# Variants of an antibody Fv against a bacterial DUF1904 domain-containing protein

## The starting interface

The starting design was an antibody Fv modelled against two helices and an adjoining loop of a bacterial DUF1904 domain-containing protein. All structures and shifts in binding described here were computed, and none was measured.

Target sequence: MPFIRFKGFESDFLHGISPVISEEFARLAEVAPEKVKLESLQVEAITNSPLSVEIYMFARDQEKHDAIASMIHHILAERGFPHTHIFFVLLSPSLYYKEGLPLQSISSSSGR

Starting design: VH: QITLKESGPTLVKPTQTLTLTCTVSGFSPTNQTDHWIRQPPGKALEWLGVIFHNGQIKYNAAFMSRLTITKDNSKNQVVLTMNNMDPVDTATYYCARDTSSTLKFEYWGQGTLVTVSS VL: DIQMTQSPSSLSASVGDRVTITCKASQDVYQFLAWYQQKPGKAPKLLIYDASKRHTGVPDRFSGSGYGTDFTFTISSLQPEDIATYFCQQAFSPPITFGQGTKLEIK

Backbone model:
């Protein structure tokens, strides 16, 4: 499920780092590598718009979130991007739909 | 197509300062990442430092007290200054372009041999 | 600093032979590994990047593999023009470091 969106980066740069980002993200988040989606977003900076990485995923514990952010930061920082903002957008499996169905049915135990 | 060419003195005396200029053609240097790398005769390549597209600089710690890397965007030039030269600094000096800023060297200059000798 | 150790230091082979060179990193560099060819008196040329991807214009006989610390470079069928020294390079973290080189000769 995870979508990793790089905002404001050059495409060639992202293609160069994408294999390691995908593989390490999958290992740290404990997901199948083929489920990790890397995307580039072109942005027009209007005011105070730093480079950023948005990570859409189902929640993990804080230690795993920290490890993922640290891995991405390290790769970016060593390549001239030490000031990138990295943040998580946490989703619920019951609100993530494929072919019109949620990945996880809510609350079958509630008798509704 | 990118072309890089190193220019500067080929003979330097011990303790003198070396200044090498890399002239880059085919792309604007303002958004490009360029490295300096040297090769002592018969030895492995040694990375000296990088100036990233955003102006940030990293030096190899083994040399950083003696190194300065600058850009002159009006002349499409990247300049290496290395102080206090010693005979062990005898090497072929290369500039190299890392067009994707991913720390791999897609384009190299021809190199210039700098001999440090009295 | 990440040390890169190549093996062998020199190699002699016949035209048409399969040639294999290995490179070992002193710590994990993931797939950030490049291979270069350098002919006498010339600058290095990038052949392989990200461990296994051929740079533009590089013949199919050149290939690479590996991940982490152990990497292999292969020439599937040696040609006379392949006489050169070959270097690996880690592209993971500055300071950027190179292998000591493998000198390839035709016997």
């Amino acid at each position: 499920m995870p979508f990793i969106r790089f905002k404001g980066f050059e495409s060639d740069f992202l293609h160069g780092i994408s294999p390691v980002i995908s593989e390490e993200f999958a290992r740290l988040a404990e997901v199948a590598p083929e489920k990790v989606k890397l995307e580039s977003l072109q942005v027009e900076a209007i005011t105070n718009s730093p480079l950023s990485v948005e990570i859409y995923m189902f929640a993990r514990d804080q230690e795993k979130h920290d490890a993922i952010a640290s891995m991405i930061h390290h790769i970016l920082a060593e390549r001239g991007f030490p000031h990138t903002h990295i943040f998580f957008v946490l989703l619920s499996p019951s609100l993530y739909y494929k072919e019109g169905l949620p990945l996880q049915s809510i609350s079958s135990s509630s008798g509704r | 197509q990118i072309t890089l060419k190193e220019s500067g003195p080929t003979l330097v005396k011990p303790t003198q300062t070396l200044t090498l200029t890399c002239t880059v053609s085919g792309f604007s240097p303002t958004n490009q990442t360029d490295h300096w790398i040297r090769q002592p005769p018969g030895k492995a390549l040694e990375w000296l430092g990088v100036i990233f597209h955003n102006g940030q600089i990293k030096y190899n710690a083994a040399f950083m007290s003696r190194l300065t890397i600058t850009k002159d965007n009006s002349k499409n030039q990247v300049v290496l200054t290395m102080n206090n030269m010693d005979p062990v600094d005898t090497a072929t000096y290369y500039c190299a372009r890392d067009t994707s800023s991913t720390l791999k060297f897609e384009y190299w200059g021809q190199g210039t041999l700098v001999t440090v000798s009295s | 600093d990440i040390q890169m150790t190549q093996s062998p230091s020199s190699l002699s082979a016949s035209v048409g032979d399969r040639v294999t060179i290995t490179c070992k990193a002193s710590q994990d560099v993931y797939q950030f590994l490049a291979w270069y060819q350098q002919k006498p008196g010339k600058a290095p040329k990038l052949l392989i990047y990200d461990a296994s991807k051929r740079h533009t214009g590089v013949p199919d006989r050149f290939s690479g593999s590996g991940y982490g610390t152990d990497f292999t470079f292969t020439i599937s069928s040696l040609q006379p023009e392949d006489i050169a020294t070959y270097f690996c390079q880690q592209a993971f973290s500055p300071p950027i470091t190179f292998g000591q080189g493998t000198k390839l000769e035709i016997k």

Binder residues are labelled HC (heavy chain) or LC (light chain), and unlabelled residues belong to the target. Numbering is sequential along each chain.

Target Arg79 lay at the centre of the site, surrounded by HC Phe52, HC Leu103 and LC Phe32 and hydrogen-bonded to the backbone of LC Ala91 and LC Phe92. CDR-H2 covered the Gly80–Pro82 loop, CDR-H3 reached Phe13 and Gly16, and CDR-L1 rested on Pro19, Val20 and Glu24. Each design was built on and compared with the template, the best sequence up to that point, which only a predicted improvement replaced.

## CDR-H3 and the surroundings of Arg79

Design 1 carried HC Ser100Met, at a serine that only grazed Asp12 and Phe13. This variant was predicted to bind as effectively as the template. Methionine lay against Glu10 and Asp12, whose charged side chains probably offered it little hydrophobic surface.

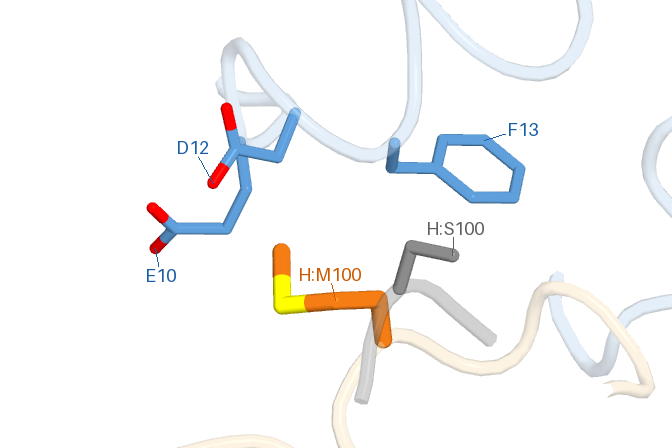
HC Ser100Met near Glu10, Asp12 and Phe13, with the old side chain in gray, the new one in orange and target residues in blue. Each close-up shows one of several predicted models, with close polar atoms joined by dashes; the text goes by what most predictions agree on, which may be fewer bonds.

In design 2, HC Leu103Phe replaced a leucine resting on Arg79. It yielded a binder expected to grip the target just as firmly as the template. Phenylalanine kept that contact, suggesting that either hydrophobic side chain could cover the arginine.

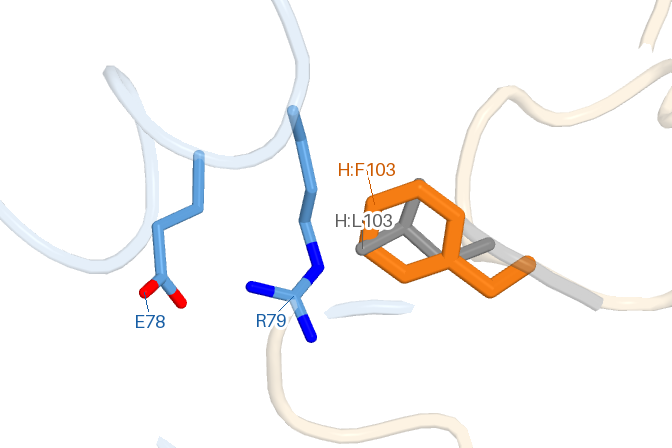
HC Leu103Phe beside target Glu78 and Arg79.

Design 3 introduced LC Phe32Asp, where the ring had touched Val20 and Arg79. The change tended to worsen predicted binding. No reliable pose was obtained, but a short carboxylate would plausibly be a poor cover for valine, even with an arginine nearby.

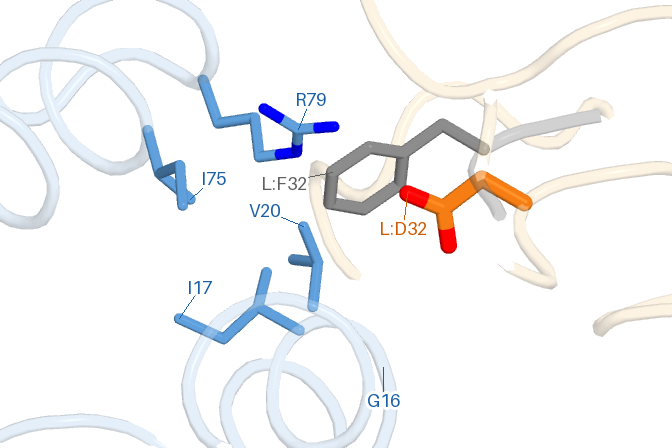
LC Phe32Asp among target Ile17, Val20, Ile75 and Arg79.

Design 4 combined HC Ser100Thr + HC Ser101Thr, at serines that brushed Phe13 and, respectively, Asp12 and Arg79. The variant was computed to be an equally effective binder. HC Thr100 met Asp12 while HC Thr101 stayed at the margin, so the added methyl groups probably buried little.

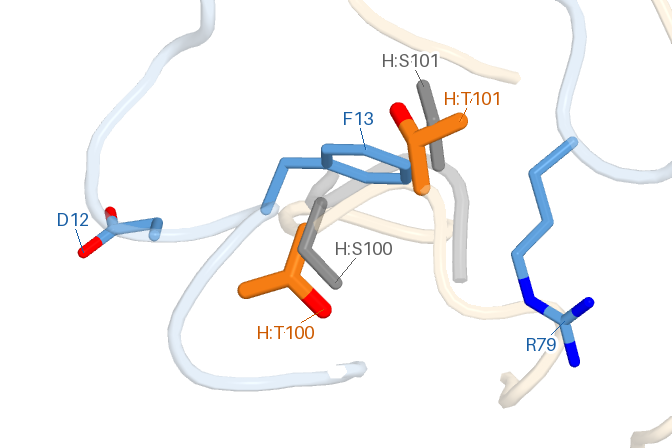
HC Ser100Thr + HC Ser101Thr with target Asp12, Phe13 and Arg79.

In design 5, HC His53Trp enlarged a ring that lay against Phe81. The resulting binder held the target as firmly as the template in the model. Tryptophan touched the same residue and found no additional partner.

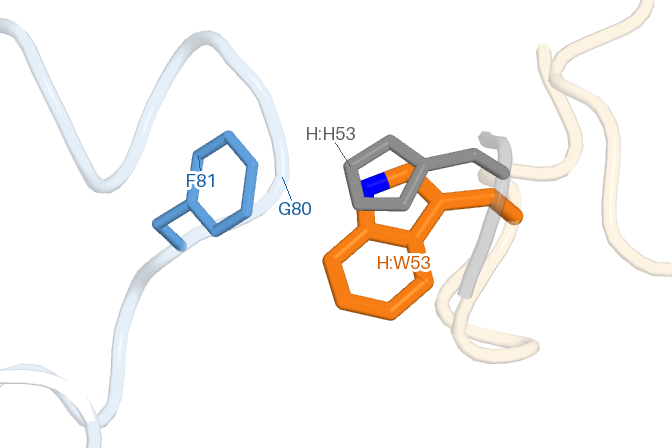
HC His53Trp beside target Gly80 and Phe81.

Design 6 made the change HC Leu103Asn at the leucine covering Arg79. Predicted binding worsened greatly, and the complex could not be placed with confidence. Since phenylalanine had been tolerated and asparagine is close to leucine in size, lost hydrophobicity was the likely cause.

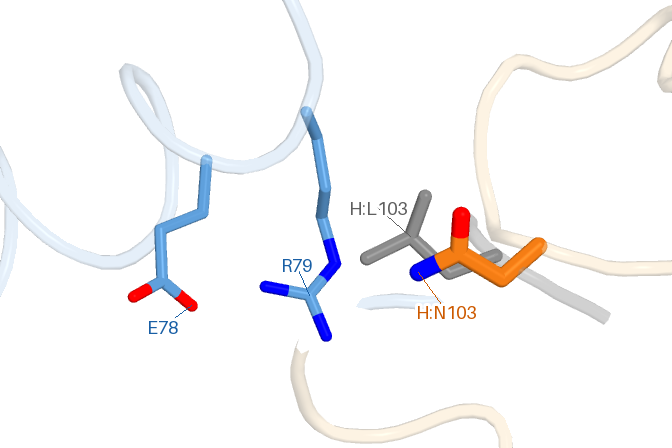
HC Leu103Asn beside target Glu78 and Arg79.

Design 7 carried HC Thr102Asn, at a threonine touching Phe13 and Gly16. It was predicted to be a stronger binder and became the template. Asparagine kept both contacts and added a hydrogen bond to the Phe13 backbone, perhaps because its amide reached farther than the hydroxyl. Elsewhere, HC Lys58 lost its salt bridge to Glu78, and LC Tyr67 switched its hydrogen bond from Glu24 to Glu23.

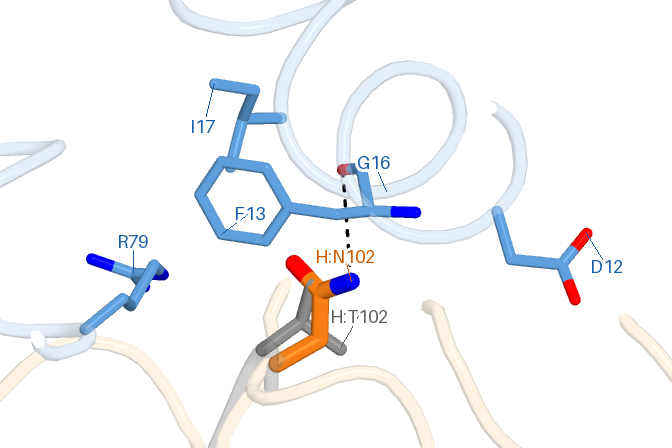
HC Thr102Asn with target Asp12, Phe13 and Gly16.

## The rim and the light-chain loops

In design 8, HC Ser100Phe replaced a serine that now rested on Asp12. It gave a binder whose modelled grip matched the template's. The ring also lay on Asp12, while HC Asn102 lost its Gly16 contact and its bond to Phe13, suggesting that this bond alone did not explain the asparagine's advantage.

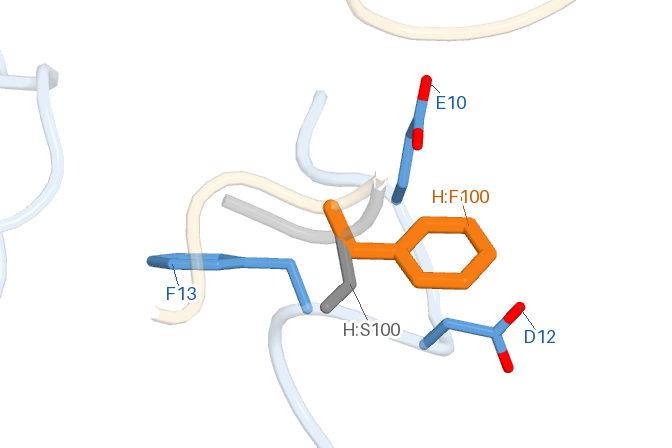
HC Ser100Phe near target Glu10, Asp12 and Phe13.

Design 9 introduced LC Ser93Ile, where serine had hydrogen-bonded to Glu78. The change tended to leave predicted binding alone. Isoleucine leaned on Glu78 and the HC Lys58 salt bridge returned, possibly offsetting the missing bond.

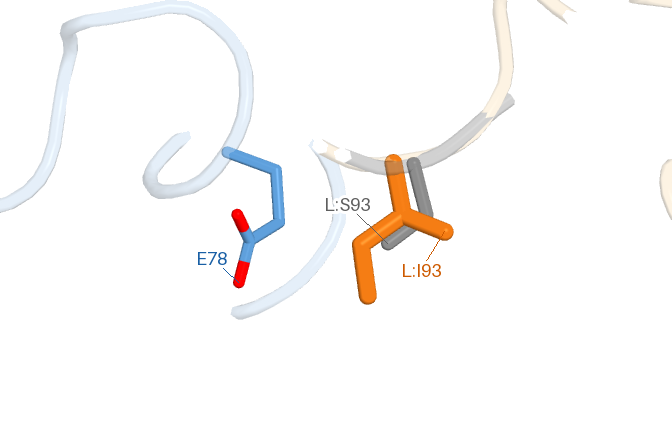
LC Ser93Ile beside target Glu78.

Design 10 combined HC Asn54Arg + LC Tyr30Asp. The asparagine had bonded to the Gly80 backbone, and the tyrosine had covered Val20 and Glu24. The variant was predicted to be a far weaker binder than the template and had no dependable pose. Arginine may have crowded the loop, or aspartate may have repelled Glu24, but the effects could not be separated.

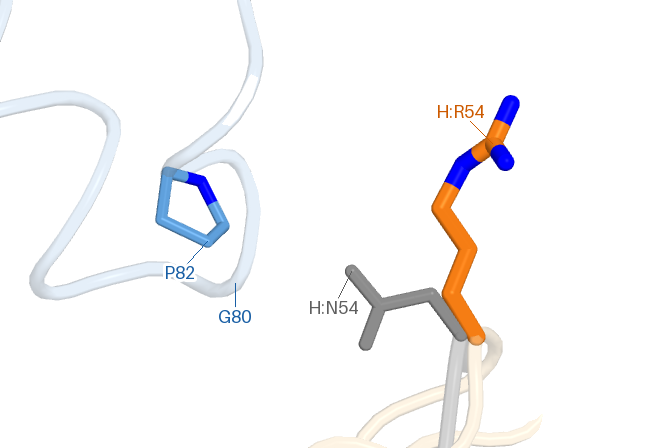
HC Asn54Arg near target Gly80 and Pro82, with the variant superimposed on the earlier design's pose.

In design 11, LC Gln31Asn shortened a side chain that bonded to the Gly16 backbone and touched Pro19. It yielded a binder expected to grip more firmly and was carried forward. Asparagine only skimmed Pro19 and Val20, while LC Phe92 gained contact with His74 and LC Tyr67 packed less against Glu23. These contacts did not readily explain the gain.

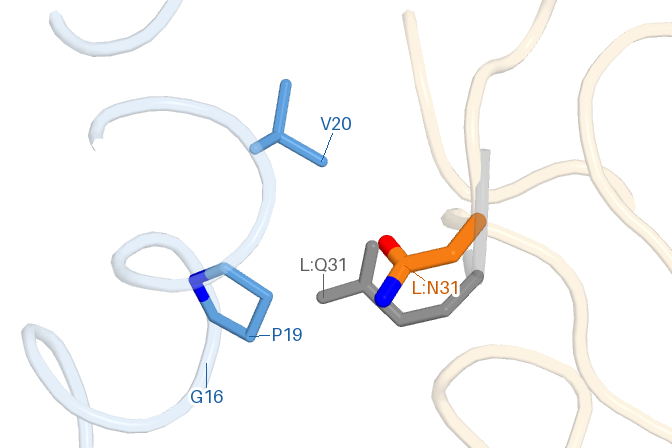
LC Gln31Asn with target Gly16, Pro19 and Val20.

Design 12 carried LC Asn31Val + LC Ala91Trp, replacing that lightly engaged asparagine and an alanine whose backbone bonded to Arg79. Together they sharply worsened computed binding. Valine met Pro19 and tryptophan kept the backbone bond, but LC Phe32 lost contact with Arg79 and LC Phe92 with His74. The bulky indole may have displaced its neighbours, although neither change was examined alone.

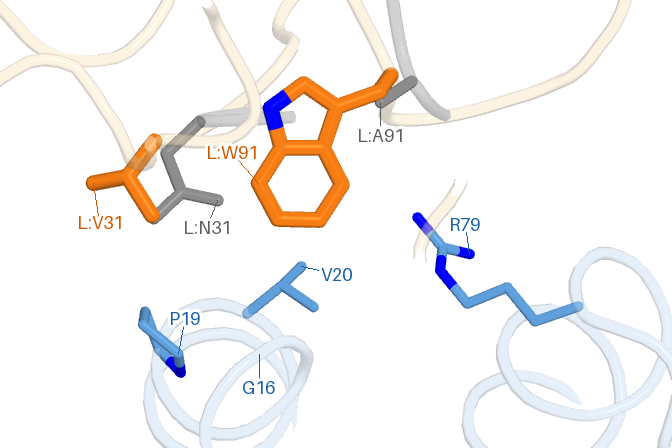
LC Asn31Val + LC Ala91Trp with target Pro19, Val20 and Arg79.

## The Asp12–Gly16 turn and the Arg79–Pro82 segment

Design 13 combined HC Gln56Thr + HC Asn102Tyr. The glutamine had touched Gly80 and Pro82, and the asparagine had met Gly16 and bonded to the Phe13 backbone. This variant was modelled as a much weaker binder than the template. Threonine retained only Pro82, whereas tyrosine touched Asp12, Phe13 and Gly16 and bonded to the backbone of the first two. The added contacts did not account for the loss, which could have come from either change.

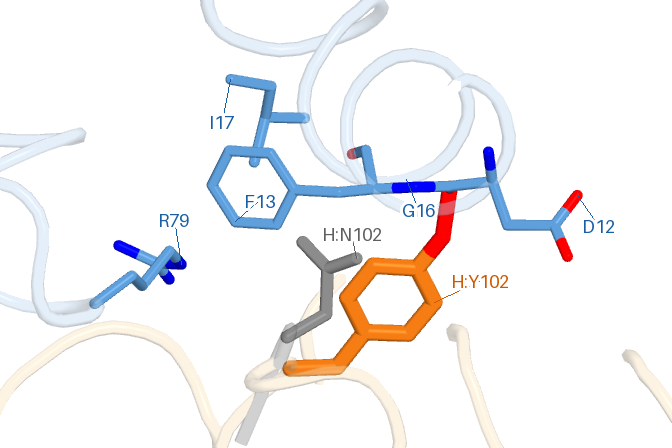
HC Asn102Tyr with target Asp12, Phe13 and Gly16.

In design 14, HC Asn102Lys alone replaced the asparagine at Phe13 and Gly16. The binder was predicted to grip less firmly than the template. Lysine turned to Asp12, forming a salt bridge and a bond to its backbone. A probably exposed ion pair seemed a poor exchange for the amide's fit against the helix.

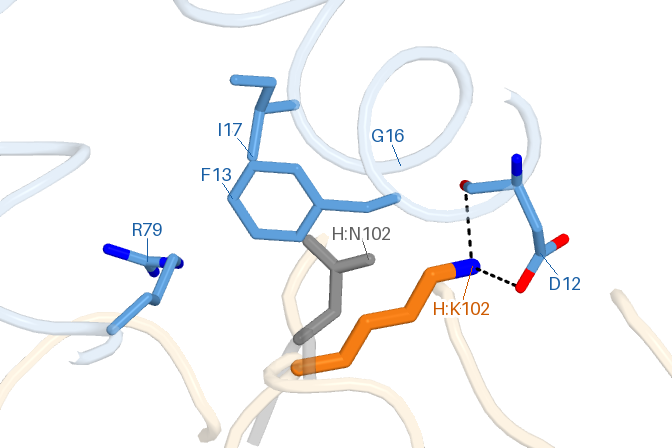
HC Asn102Lys with target Asp12, Phe13 and Gly16.

Design 15 introduced HC His53Leu at the histidine adjoining Phe81. Computed binding stayed about the same. Leucine made no lasting target contact, which, with the tryptophan result, suggested that this position contributed little.

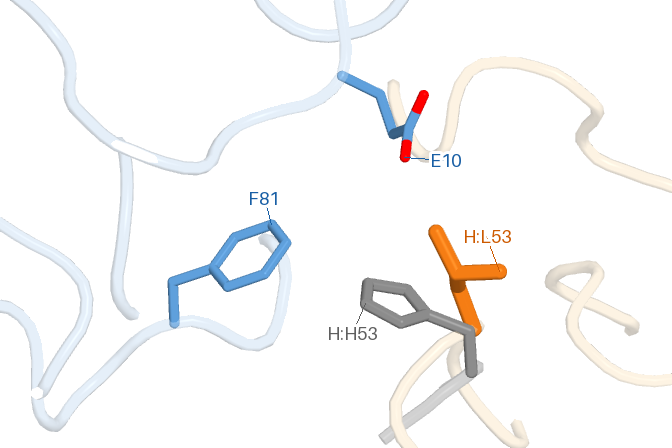
HC His53Leu near target Glu10 and Phe81.

Design 16 carried HC Ser100Ile, at the serine against Asp12. It was predicted to be as effective a binder as the template. Isoleucine kept that contact and, like phenylalanine, drew no apparent penalty for loosening HC Asn102 from Gly16 and the Phe13 backbone.

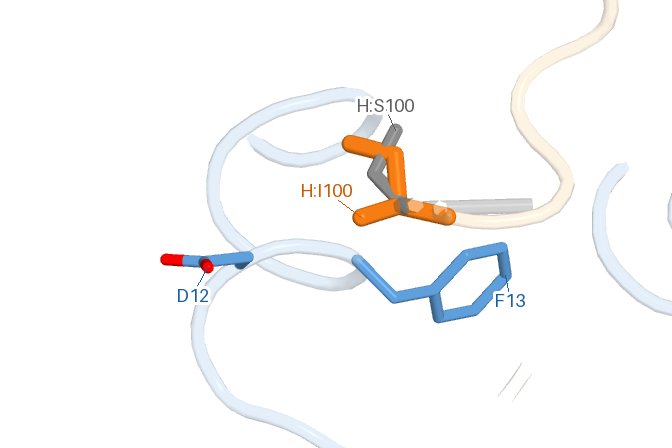
HC Ser100Ile beside target Asp12 and Phe13.

In design 17, HC Asn102Glu replaced the amide that touched Gly16 and bonded to Phe13. It yielded a binder with a far looser predicted grip. Glutamate merely lay against Phe13. Its carboxylate could not donate a hydrogen bond and may have been repelled by Asp12, consistent with a larger penalty than for lysine.

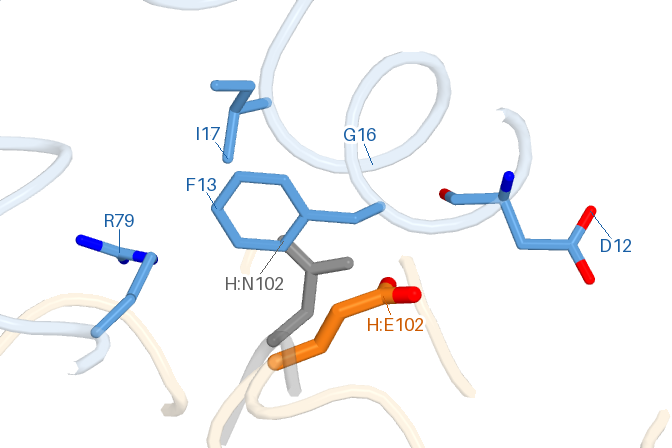
HC Asn102Glu with target Asp12, Phe13 and Gly16.

Design 18 combined HC Gln56Ile + LC Phe92Leu. The glutamine had rested on Gly80 and Pro82, while the phenylalanine had touched His74 and bonded to Arg79 through its backbone. The pair improved predicted binding and was retained. Isoleucine sat on Pro82, leucine kept the backbone bond without reaching His74, and LC Ser93 lost its hydrogen bond to Glu78. A nonpolar partner may have suited the proline ring, but neither change could be credited separately.

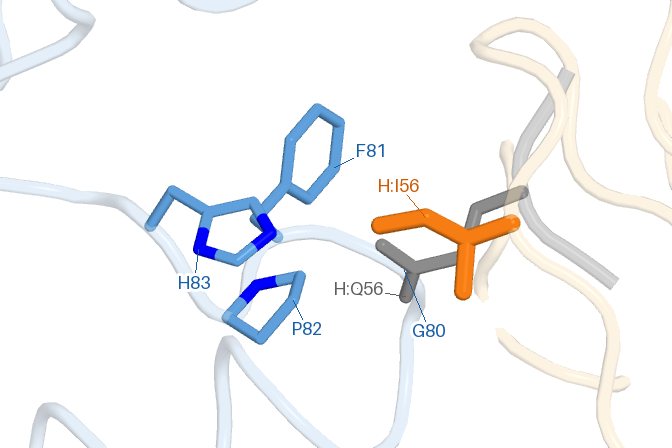
HC Gln56Ile beside target Gly80, Phe81, Pro82 and His83.

## The whole interface

Design 18 was the best overall, differing from the start by HC Gln56Ile + HC Thr102Asn + LC Gln31Asn + LC Phe92Leu. It was predicted to bind far better than the starting design, with a confidently modelled interface.

Final design: VH: QITLKESGPTLVKPTQTLTLTCTVSGFSPTNQTDHWIRQPPGKALEWLGVIFHNGIIKYNAAFMSRLTITKDNSKNQVVLTMNNMDPVDTATYYCARDTSSNLKFEYWGQGTLVTVSS VL: DIQMTQSPSSLSASVGDRVTITCKASQDVYNFLAWYQQKPGKAPKLLIYDASKRHTGVPDRFSGSGYGTDFTFTISSLQPEDIATYFCQQALSPPITFGQGTKLEIK

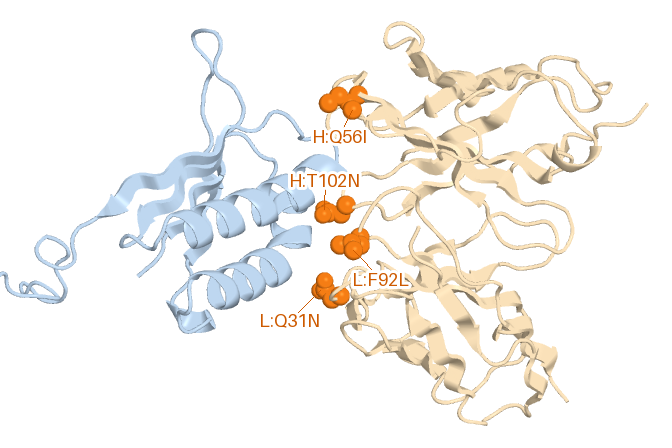
The final complex, with the target in pale blue, the binder in pale orange and side chains that differ from the start as orange spheres.

The predictions favoured a hydrophobic surround for target Arg79, with leucine or phenylalanine at HC 103 and phenylalanine at LC 32, alongside HC Phe52 and backbone hydrogen bonds from LC 91 and LC 92. Against Phe13 and Gly16, they preferred a compact neutral amide at HC 102. Asparagine was also favoured over glutamine at LC 31, and aliphatic side chains at HC 56 and LC 92 were favoured as a pair. HC 53, HC 100, HC 101 and LC 93 tolerated the replacements tried without benefit.

The predictions argued against either charge at HC 102 and against small polar or acidic replacements for the hydrophobic residues around Arg79. Paired changes gave less certain grounds for keeping HC Asn54 and LC Tyr30 and for avoiding large aromatic rings at LC 91 and HC 102.